# Refining a minibinder along an exposed strand of a DUF4625 protein

The surface this binder covers on its target, a DUF4625 domain-containing protein, centers on a β-strand whose backbone is free to pair with another strand. Leucines, a tyrosine and a lysine project from it, with loops at either end and polar side chains nearby.

Target sequence: MRKKLLLSTAFALTLFTFSCSSDNENIDTEYPVIDISGADAFPIQCSEITRGQKLIFKARFTDNAALGSYSLDIHHNFDHHTHSTEVSNCSTDANKQAVKPLLYLKSVNIPEGLKSYDAVQEIDIPVHIDPGDYHFLIKLTDKEGWQSLKGLSIKIK

Starting 93-residue minibinder: GKKLEIEIDFNGIEQEFEYDFDFEDYDYPFLMELEDDDDDDDNYKIPITLPKDDGDPIVEVEGEGGPEVDIEIDGDEVEVESDNLDLKVKIED

A model of the two together, with the target as the first chain:
Amino acid sequence: MRKKLLLSTAFALTLFTFSCSSDNENIDTEYPVIDISGADAFPIQCSEITRGQKLIFKARFTDNAALGSYSLDIHHNFDHHTHSTEVSNCSTDANKQAVKPLLYLKSVNIPEGLKSYDAVQEIDIPVHIDPGDYHFLIKLTDKEGWQSLKGLSIKIK
Amino acid sequence: GKKLEIEIDFNGIEQEFEYDFDFEDYDYPFLMELEDDDDDDDNYKIPITLPKDDGDPIVEVEGEGGPEVDIEIDGDEVEVESDNLDLKVKIED
């Protein structure tokens, strides 16, 4: 007596091989580098800026392939929350309530094809903002979309 | 706290930003600048006021004699669009 077990088992084997081979041979493990070790780099940790003056940002960026863009971000830290990207031994002001804090973002496209770039930016610090403790965040993105962050504690007087 | 989400397509370069802010009792002035270091003609300054309450953001676009921009505000979302810029700013919670 012959049972009618059809050869349907071929479908299961085909699905097995599909899921095993789709891993990640193209992972780029090289993040771009933010270098603020230069003598003219600014801001650095614990830098001070005065309201109504220009902050002259300087840093060096490198990547093993190509740079894409960078951003500079300034926002208040008046309650002194701990952030995982922040390392600080700076003198801090007493906690306070914000009234008119600065929030600033500048995004800059880097010229195409560069592996090295000396960034210089002038940021006008408004006169009519709250003084106090702020974060300065540098975000650097390479052409492949990989990002590096550097966070600084600064004081705006 | 509030979340600020920003999506930018500027001169063909796409970027995303997300901020988790602890601001509660003040209108938050926010200045955004977009620059292409190859060409000074395509720079934007975009002052935004993020309201403390459920009000609409106040958005201006300051520029040199660059392309005209379209600004659309729909509740907690801002869109700014021109020939070389597609910007979305969204405020959540």

The binder's third strand and the following loop run alongside this edge, where Leu31, Glu33, Glu35 and Asp37 make backbone hydrogen bonds with target Leu103, Leu105, Ser107 and Asn109. From the binder's second strand, Gln15, Phe17 and Tyr19 reach target Ser69, Ser71 and Asp73.

All structures and binding outcomes described here are computed, not measured. Each step makes substitutions in the baseline, the best binder so far, and is compared with it.

## Step 1

Introducing Tyr19Leu, Asp22Thr and Glu33Phe into the binder sharply lowers its predicted affinity for the target. In the baseline, Tyr19 hydrogen-bonds to target Asp73, while Glu33 hydrogen-bonds to target Tyr104 and forms a salt bridge with target Lys106. Neither hydrophobic replacement can make those bonds, which may outweigh any relief from removing Asp22's charge near target Asp79. The variant cannot be placed reliably on the target, so its contacts are unknown.

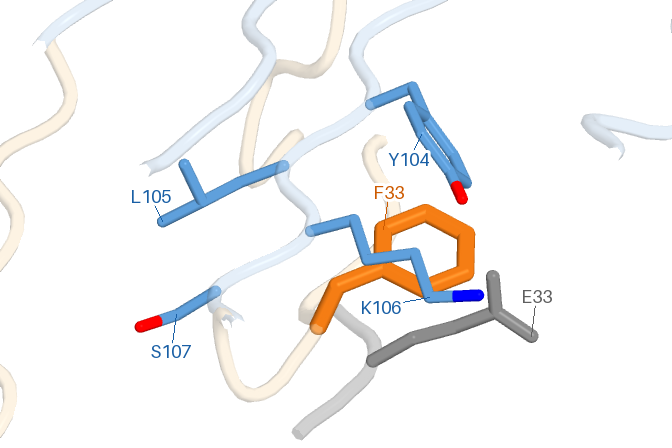
Glu33Phe, overlaid on the baseline pose near target Tyr104 and Lys106, with the old side chain gray, the new one orange and target residues blue. Each close-up shows one of several predicted models, with close polar atoms joined by dashes; the text goes by what most predictions agree on, which may be fewer bonds.

## Step 2

Note on Met32Gly, Glu35Leu and Asp38Glu: predicted binding goes far down. Originally, Met32 grazes target Leu105, Glu35 pairs with target Lys106, and Asp38 rests against target Pro111. No dependable bound structure emerges for the variant, but leucine cannot keep the salt bridge, and a flexible glycine may loosen the pairing strand.

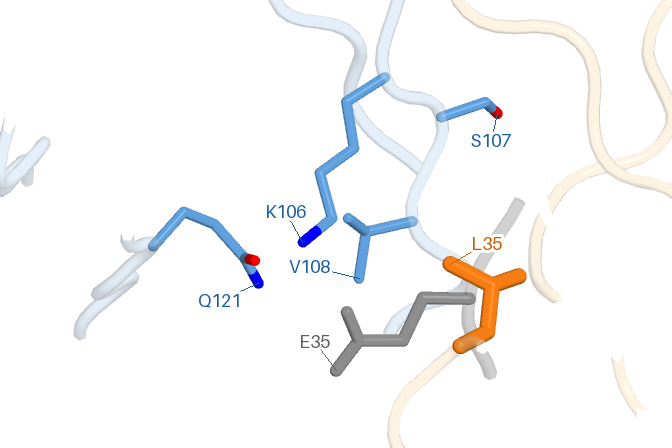
Glu35Leu, overlaid on the baseline pose near target Lys106, Val108 and Gln121.

## Step 3

What Tyr26Asn, Pro29Thr and Glu33Asp do to predicted binding is leave it about as is. The smaller Asn26 still touches target Ala98 but loses Pro101. Thr29 has the backbone NH that proline lacks, and pairs with target Leu103. Asp33, though shorter, preserves the bonds to target Tyr104 and Lys106. Gains and losses may cancel, and the starting design remains the baseline.

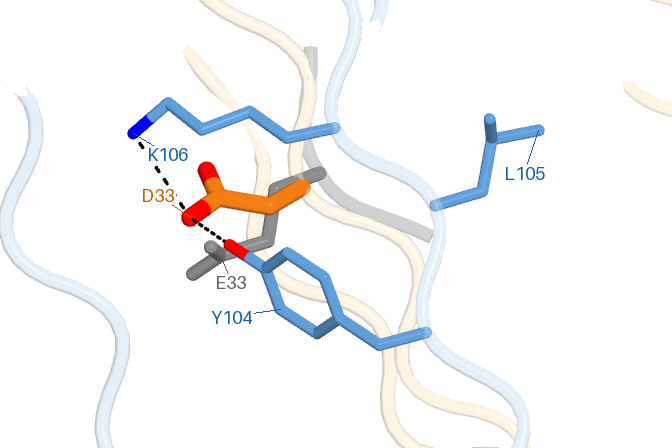
Glu33Asp beside target Tyr104, Leu105 and Lys106.

## Step 4

Introducing Ile13Leu and Glu35Lys greatly lowers the binder's predicted affinity. Baseline Ile13 lies against target Asn109, and leucine changes its branching. Lys35 puts a positive charge where glutamate paired with target Lys106. Repulsion is a plausible cause, though the variant's placement is too uncertain to show it.

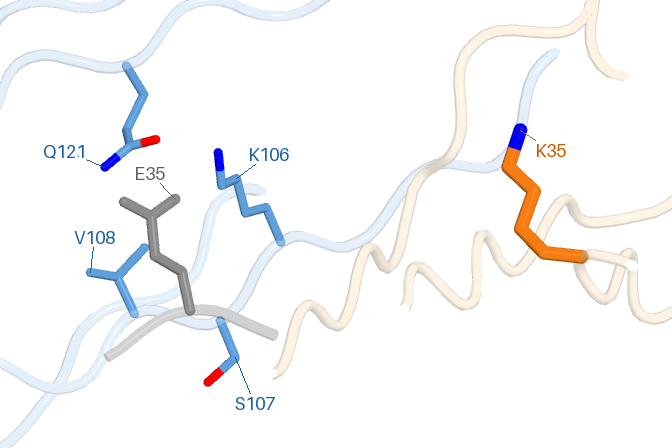
Glu35Lys, overlaid on the baseline pose near target Lys106, Val108 and Gln121.

## Step 5

Note on Phe17Trp, Asp27Glu and Pro29Leu: predicted binding goes up. Trp17 keeps phenylalanine's contacts with target Ser71 and Leu105, trades Lys139 for Ser107, and adds a hydrogen bond to Ser71. In the binder's loop, Asp27 only brushed target Val99, whereas Glu27 bonds to its backbone and forms a salt bridge with target Lys100.

Leu29 replaces a loosely touching proline, pairs with the backbones of target Pro101 and Leu103, and meets Pro126. The longer run of backbone pairing probably helps, although no substitution is tested alone. All three enter the baseline.

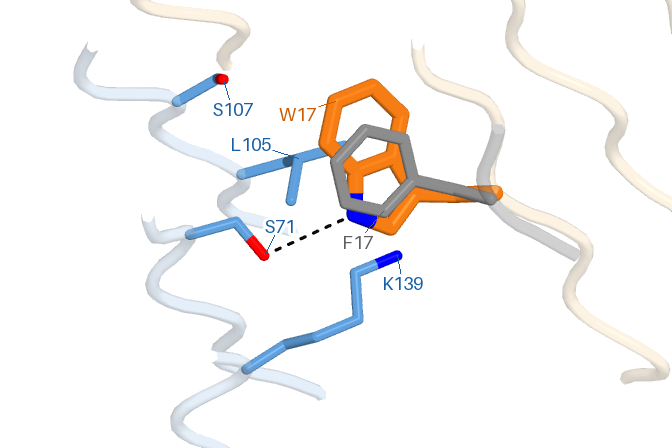
Phe17Trp among target Ser71, Leu105, Ser107 and Lys139.

## Step 6

What Asp22His and Leu34Glu do to predicted binding is weaken it severely. Loop residue Asp22 has no consistent partner in this baseline, and Leu34 only skims target Ser107, so the contacts do not explain the loss. A charge at position 34 might disturb the binder's own fold, but there is no reliable model of the complex to inspect.

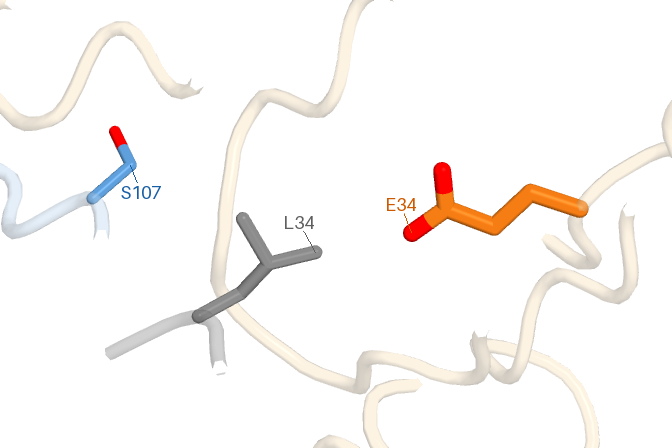
Leu34Glu, overlaid on the baseline pose beside target Ser107.

## Step 7

Introducing Leu31Ile and Asp37Leu into the binder raises its predicted affinity. Ile31 retains the strand pairing and the contacts with target Leu102 and Tyr104, but lets go of Pro126. Leu37 gives up aspartate's hydrogen bond to target Tyr117, still lies against that ring and Pro111, and adds Val108. This largely nonpolar patch plausibly suits leucine better than a carboxylate. Elsewhere, binder Ile6 gains contact with target Leu105, while Trp17 loses its hydrogen bond to target Ser71. Both substitutions are carried forward.

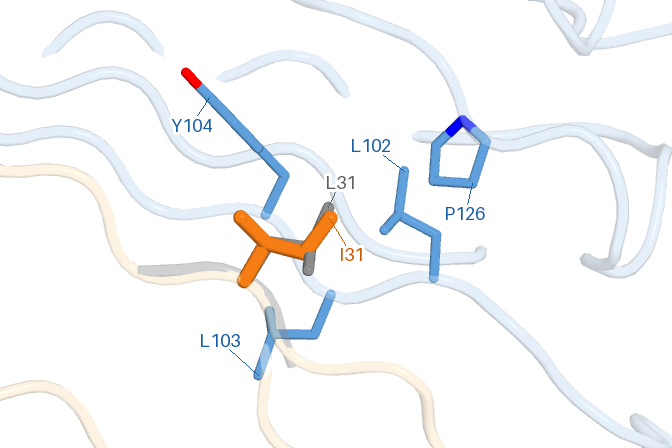
Leu31Ile beside target Leu102, Tyr104 and Pro126.

## Step 8

Note on Ile6Leu, Tyr26Ile and Asp36Asn: modelled binding drops steeply. Leu6 largely withdraws from target Leu105. Ile26 keeps target Ala98 and Pro101 but loses Val99 and the hydrogen bond that tyrosine makes to target His76 in this baseline. Asn36 scarcely reaches target Asn109, to which aspartate was hydrogen-bonded. Three separate sites loosen together, and any of them could contribute.

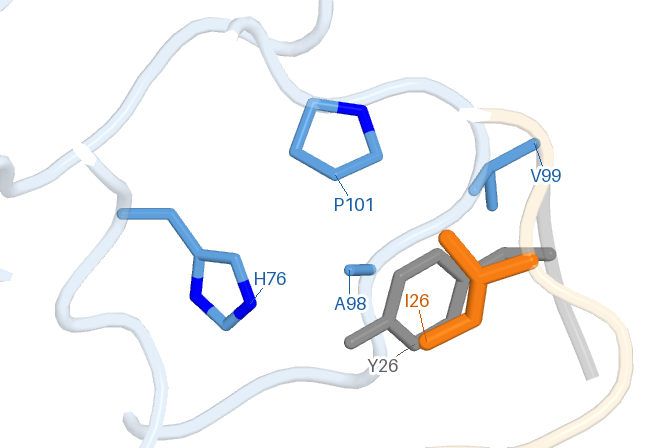
Tyr26Ile near target His76, Ala98, Val99 and Pro101.

## Step 9

What Ile13Val, Phe21Glu and Pro67Gly do to predicted binding is strengthen it. Val13 settles against target Asn109, which isoleucine by now only grazes. Phe21 lightly touched target His76 and Leu103, while Glu21 has no lasting contact, and neither residue at binder position 67 engages the target. The contacts explain little here, and the two loop changes may act through the binder's own conformation. All three join the baseline.

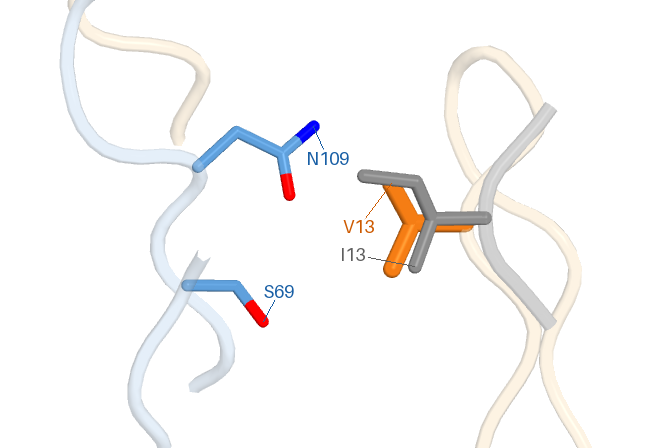
Ile13Val near target Ser69 and Asn109.

## Step 10

Introducing Val13Asn and Trp17Leu lowers the binder's expected affinity. Asn13 exchanges packing against target Asn109 for a hydrogen bond, and Leu17 still touches target Leu105, though with a much smaller side chain. Binder Lys45 also loses its salt bridge to target Asp124. The new hydrogen bond may not repay the reduced packing, since polar groups must shed water to form one.

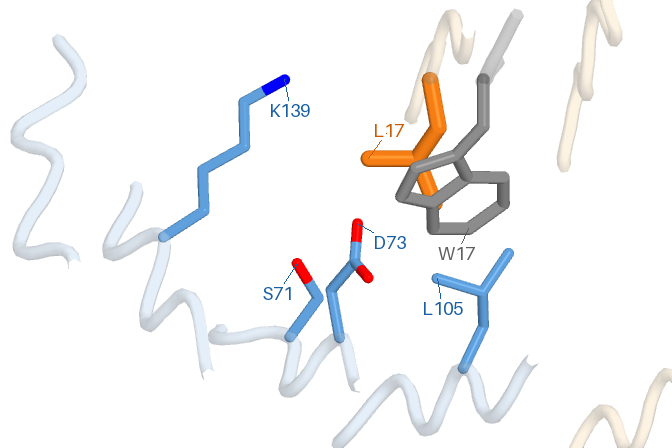
Trp17Leu among target Ser71, Asp73, Leu105 and Lys139.

## Step 11

Note on Phe10Leu, Tyr26Phe and Glu35Val: computed binding goes down. Leu10 gains a backbone hydrogen bond to target Asn109. Phe26, lacking the hydroxyl, loses the bond to target His76 and also leaves Val99. Val35 keeps the strand pairing and touches target Val108, but forfeits the salt bridge to Lys106 and a hydrogen bond to Gln121. The lost polar interactions seem to outweigh the gains.

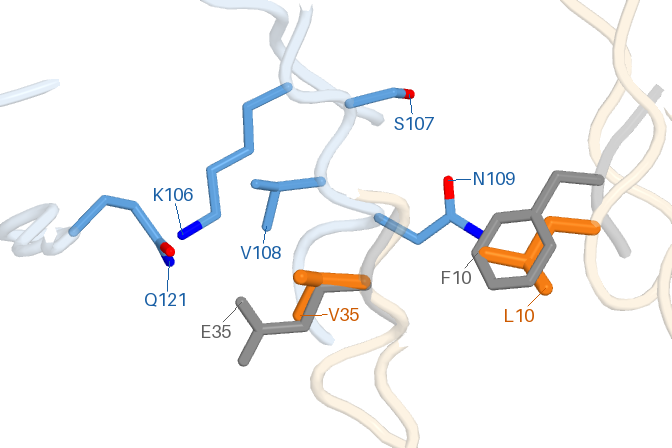
Glu35Val and Phe10Leu with target Lys106, Val108, Asn109 and Gln121.

## Step 12

What Tyr19Gln, Ile31Phe and Leu37Tyr do to predicted binding is weaken it greatly. Gln19 stays against target His75 and Leu103 but loses the hydrogen bond to Asp73. Phe31 adds contact with target Pro126, and Tyr37 leaves target Tyr117 while bonding to Gln121. Binder Ile6 and Met32 both lose their packing against target Leu105, suggesting that the larger rings shift the fit.

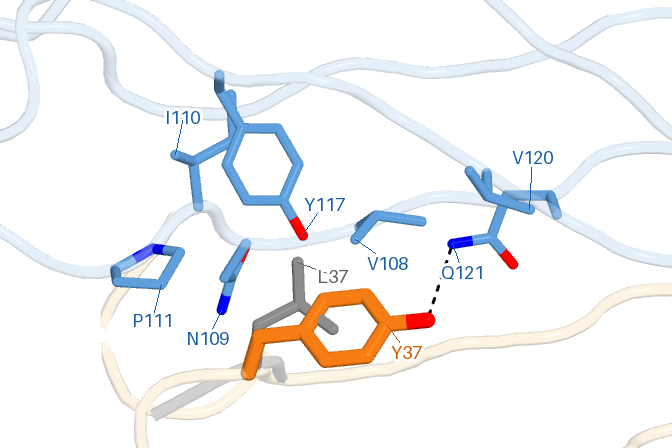
Leu37Tyr among target Val108, Pro111, Tyr117 and Gln121.

## Step 13

Introducing Phe30Ile, Glu33Met and Leu37Ile keeps the binder's predicted affinity about level. Ile30 holds target Leu103 but releases Leu105, and Ile37 reproduces leucine's contacts. Met33 loses the polar bonds to target Tyr104 and Lys106 yet still lies along both side chains. This suggests that charge is dispensable at position 33 when a slender side chain takes its place. The baseline is unchanged.

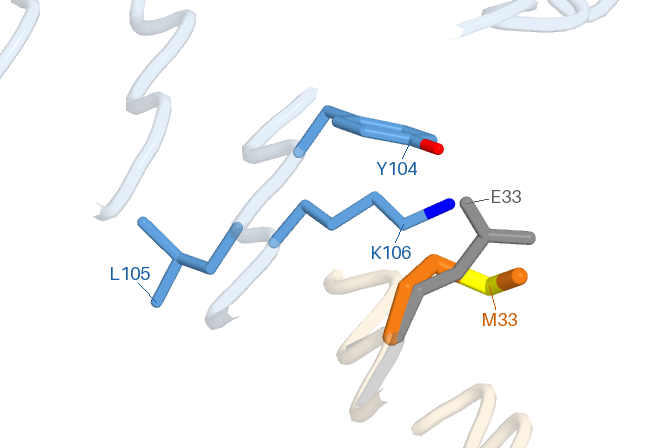
Glu33Met beside target Tyr104, Leu105 and Lys106.

## Step 14

Note on Leu29Gln and Phe30Val: predicted binding stays roughly put. Gln29 trades target Leu102 and Pro126 for Lys100, while keeping Ile129 and the backbone bonds to Pro101 and Leu103. Val30 retains target Leu103 and loses Leu105. At these positions, strand pairing may matter more than the exact side-chain contacts. Neither substitution is kept.

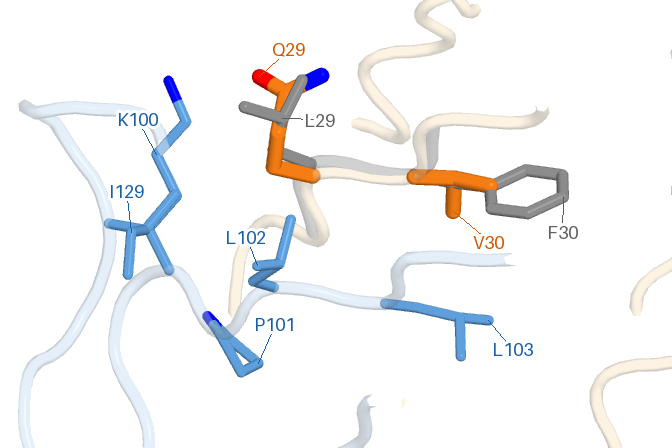
Leu29Gln and Phe30Val near target Lys100, Leu103 and Ile129, with the baseline binder overlaid on the new pose.

## Step 15

What Phe30Arg and Met32Ile do to modelled binding is weaken it. Both original residues rest on target Leu105, whereas Arg30 keeps only target Leu103 and Ile32 hardly reaches Leu105. Position 30 lost the same contact without evident cost in the previous two steps, so likelier causes are the charge beside a nonpolar surface, the loss of methionine's reach, or both.

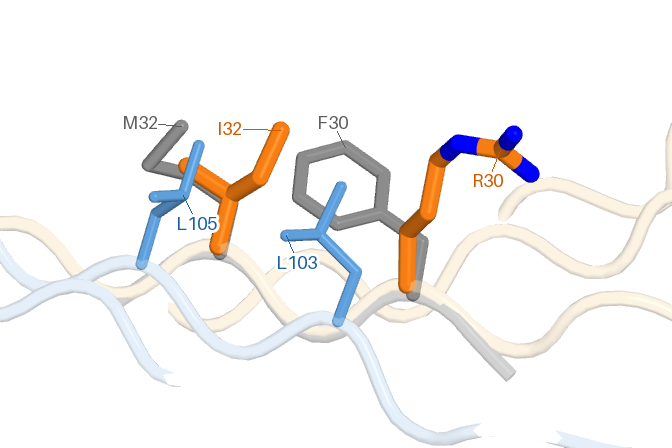
Phe30Arg and Met32Ile beside target Leu103 and Leu105.

## Step 16

Introducing Tyr19Val, Phe30Tyr and Leu37Tyr sharply lowers predicted affinity. Val19 keeps target Leu103 but loses Asp73 and His75, Tyr30 loses target Leu105, and Tyr37 again swaps target Tyr117 for Gln121. Backbone bonds to target Val99 and Pro101 also disappear. As in step 12, losing Tyr19 coincides with gaining Tyr37, so their effects cannot be separated.

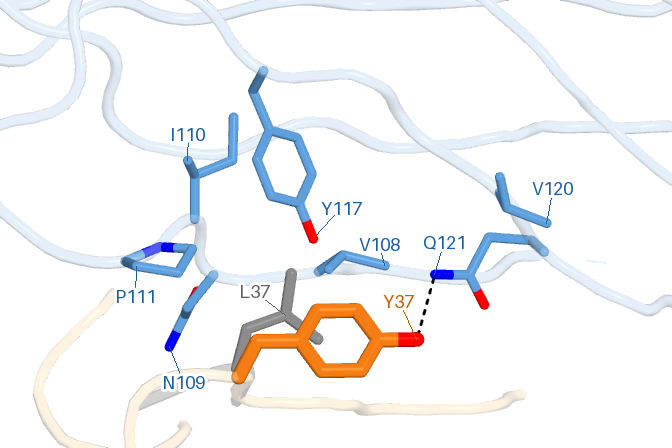
Leu37Tyr beside target Val108, Pro111, Tyr117 and Gln121.

## Step 17

Note on Glu27Arg, Glu33Tyr and Asp36Glu: predicted binding falls a long way. Arg27 reverses the charge that paired with target Lys100, losing that salt bridge and the backbone bond to Val99. Tyr33 lies against target Tyr104 and Lys106 without glutamate's polar bonds, while Glu36 preserves the contacts with target Asn109. Binder Ile31 also comes away from target Leu102 and Tyr104. Charge reversal and crowding by the new ring are both plausible causes.

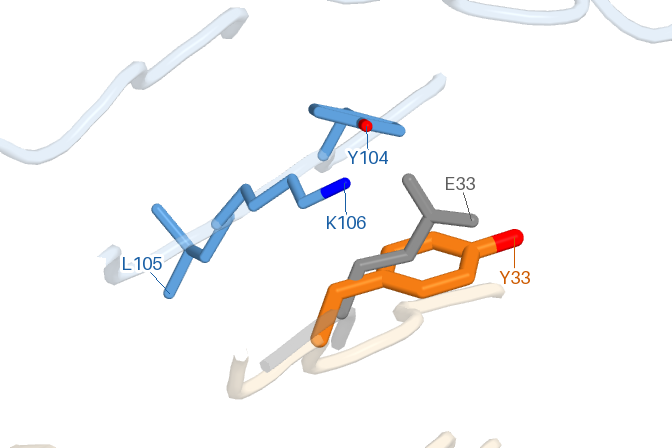
Glu33Tyr beside target Tyr104, Leu105 and Lys106.

## The resulting design

The best design is the baseline from step 9, predicted to bind far better than the start. It carries Ile13Val, Phe17Trp, Phe21Glu, Asp27Glu, Pro29Leu, Leu31Ile, Asp37Leu and Pro67Gly.

Final sequence: GKKLEIEIDFNGVEQEWEYDEDFEDYEYLFIMELEDLDDDDDNYKIPITLPKDDGDPIVEVEGEGGGEVDIEIDGDEVEVESDNLDLKVKIED

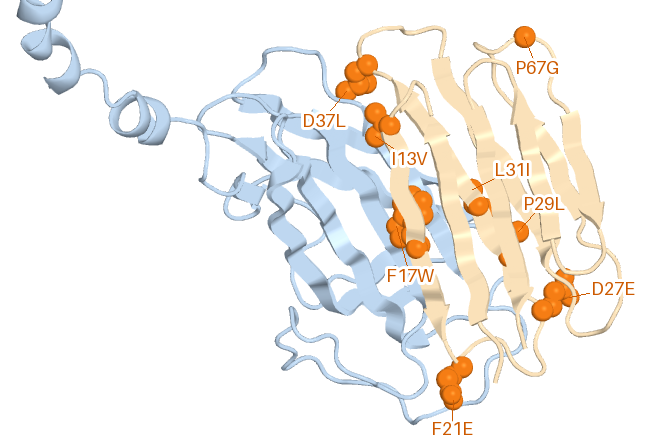
The final complex, with the target pale blue, the binder pale orange and side chains that differ from the start as orange spheres.

## What this target wants from a binder

The predictions favor extended backbone pairing, running through binder positions 27, 29, 31, 33, 35 and 37 along the target from Val99 to Asn109. Because substitutions always come in groups, the preferences at single positions are inferences.

Nonpolar side chains are favored over the target's nonpolar patches: Ile6, Trp17 and Met32 on target Leu105, Ile31 against target Leu102 and Tyr104, and leucine or isoleucine at position 37 against target Val108, Pro111 and Tyr117. A compact valine suits position 13. The favored polar partners are Glu27 and Glu35 for target Lys100 and Lys106, Tyr19 for target Asp73, and Asp36 for target Asn109. Tyr26 is favored where it bonds to target His76, although asparagine is tolerated in the starting background.

There is latitude at binder position 29 (leucine or glutamine), 30 (phenylalanine, isoleucine or valine) and 33 (glutamate, aspartate or methionine). The predictions argue against replacing Tyr19 or Glu35, placing positive charge at 27, 30 or 35, and putting aromatic rings at 31, 33 or 37.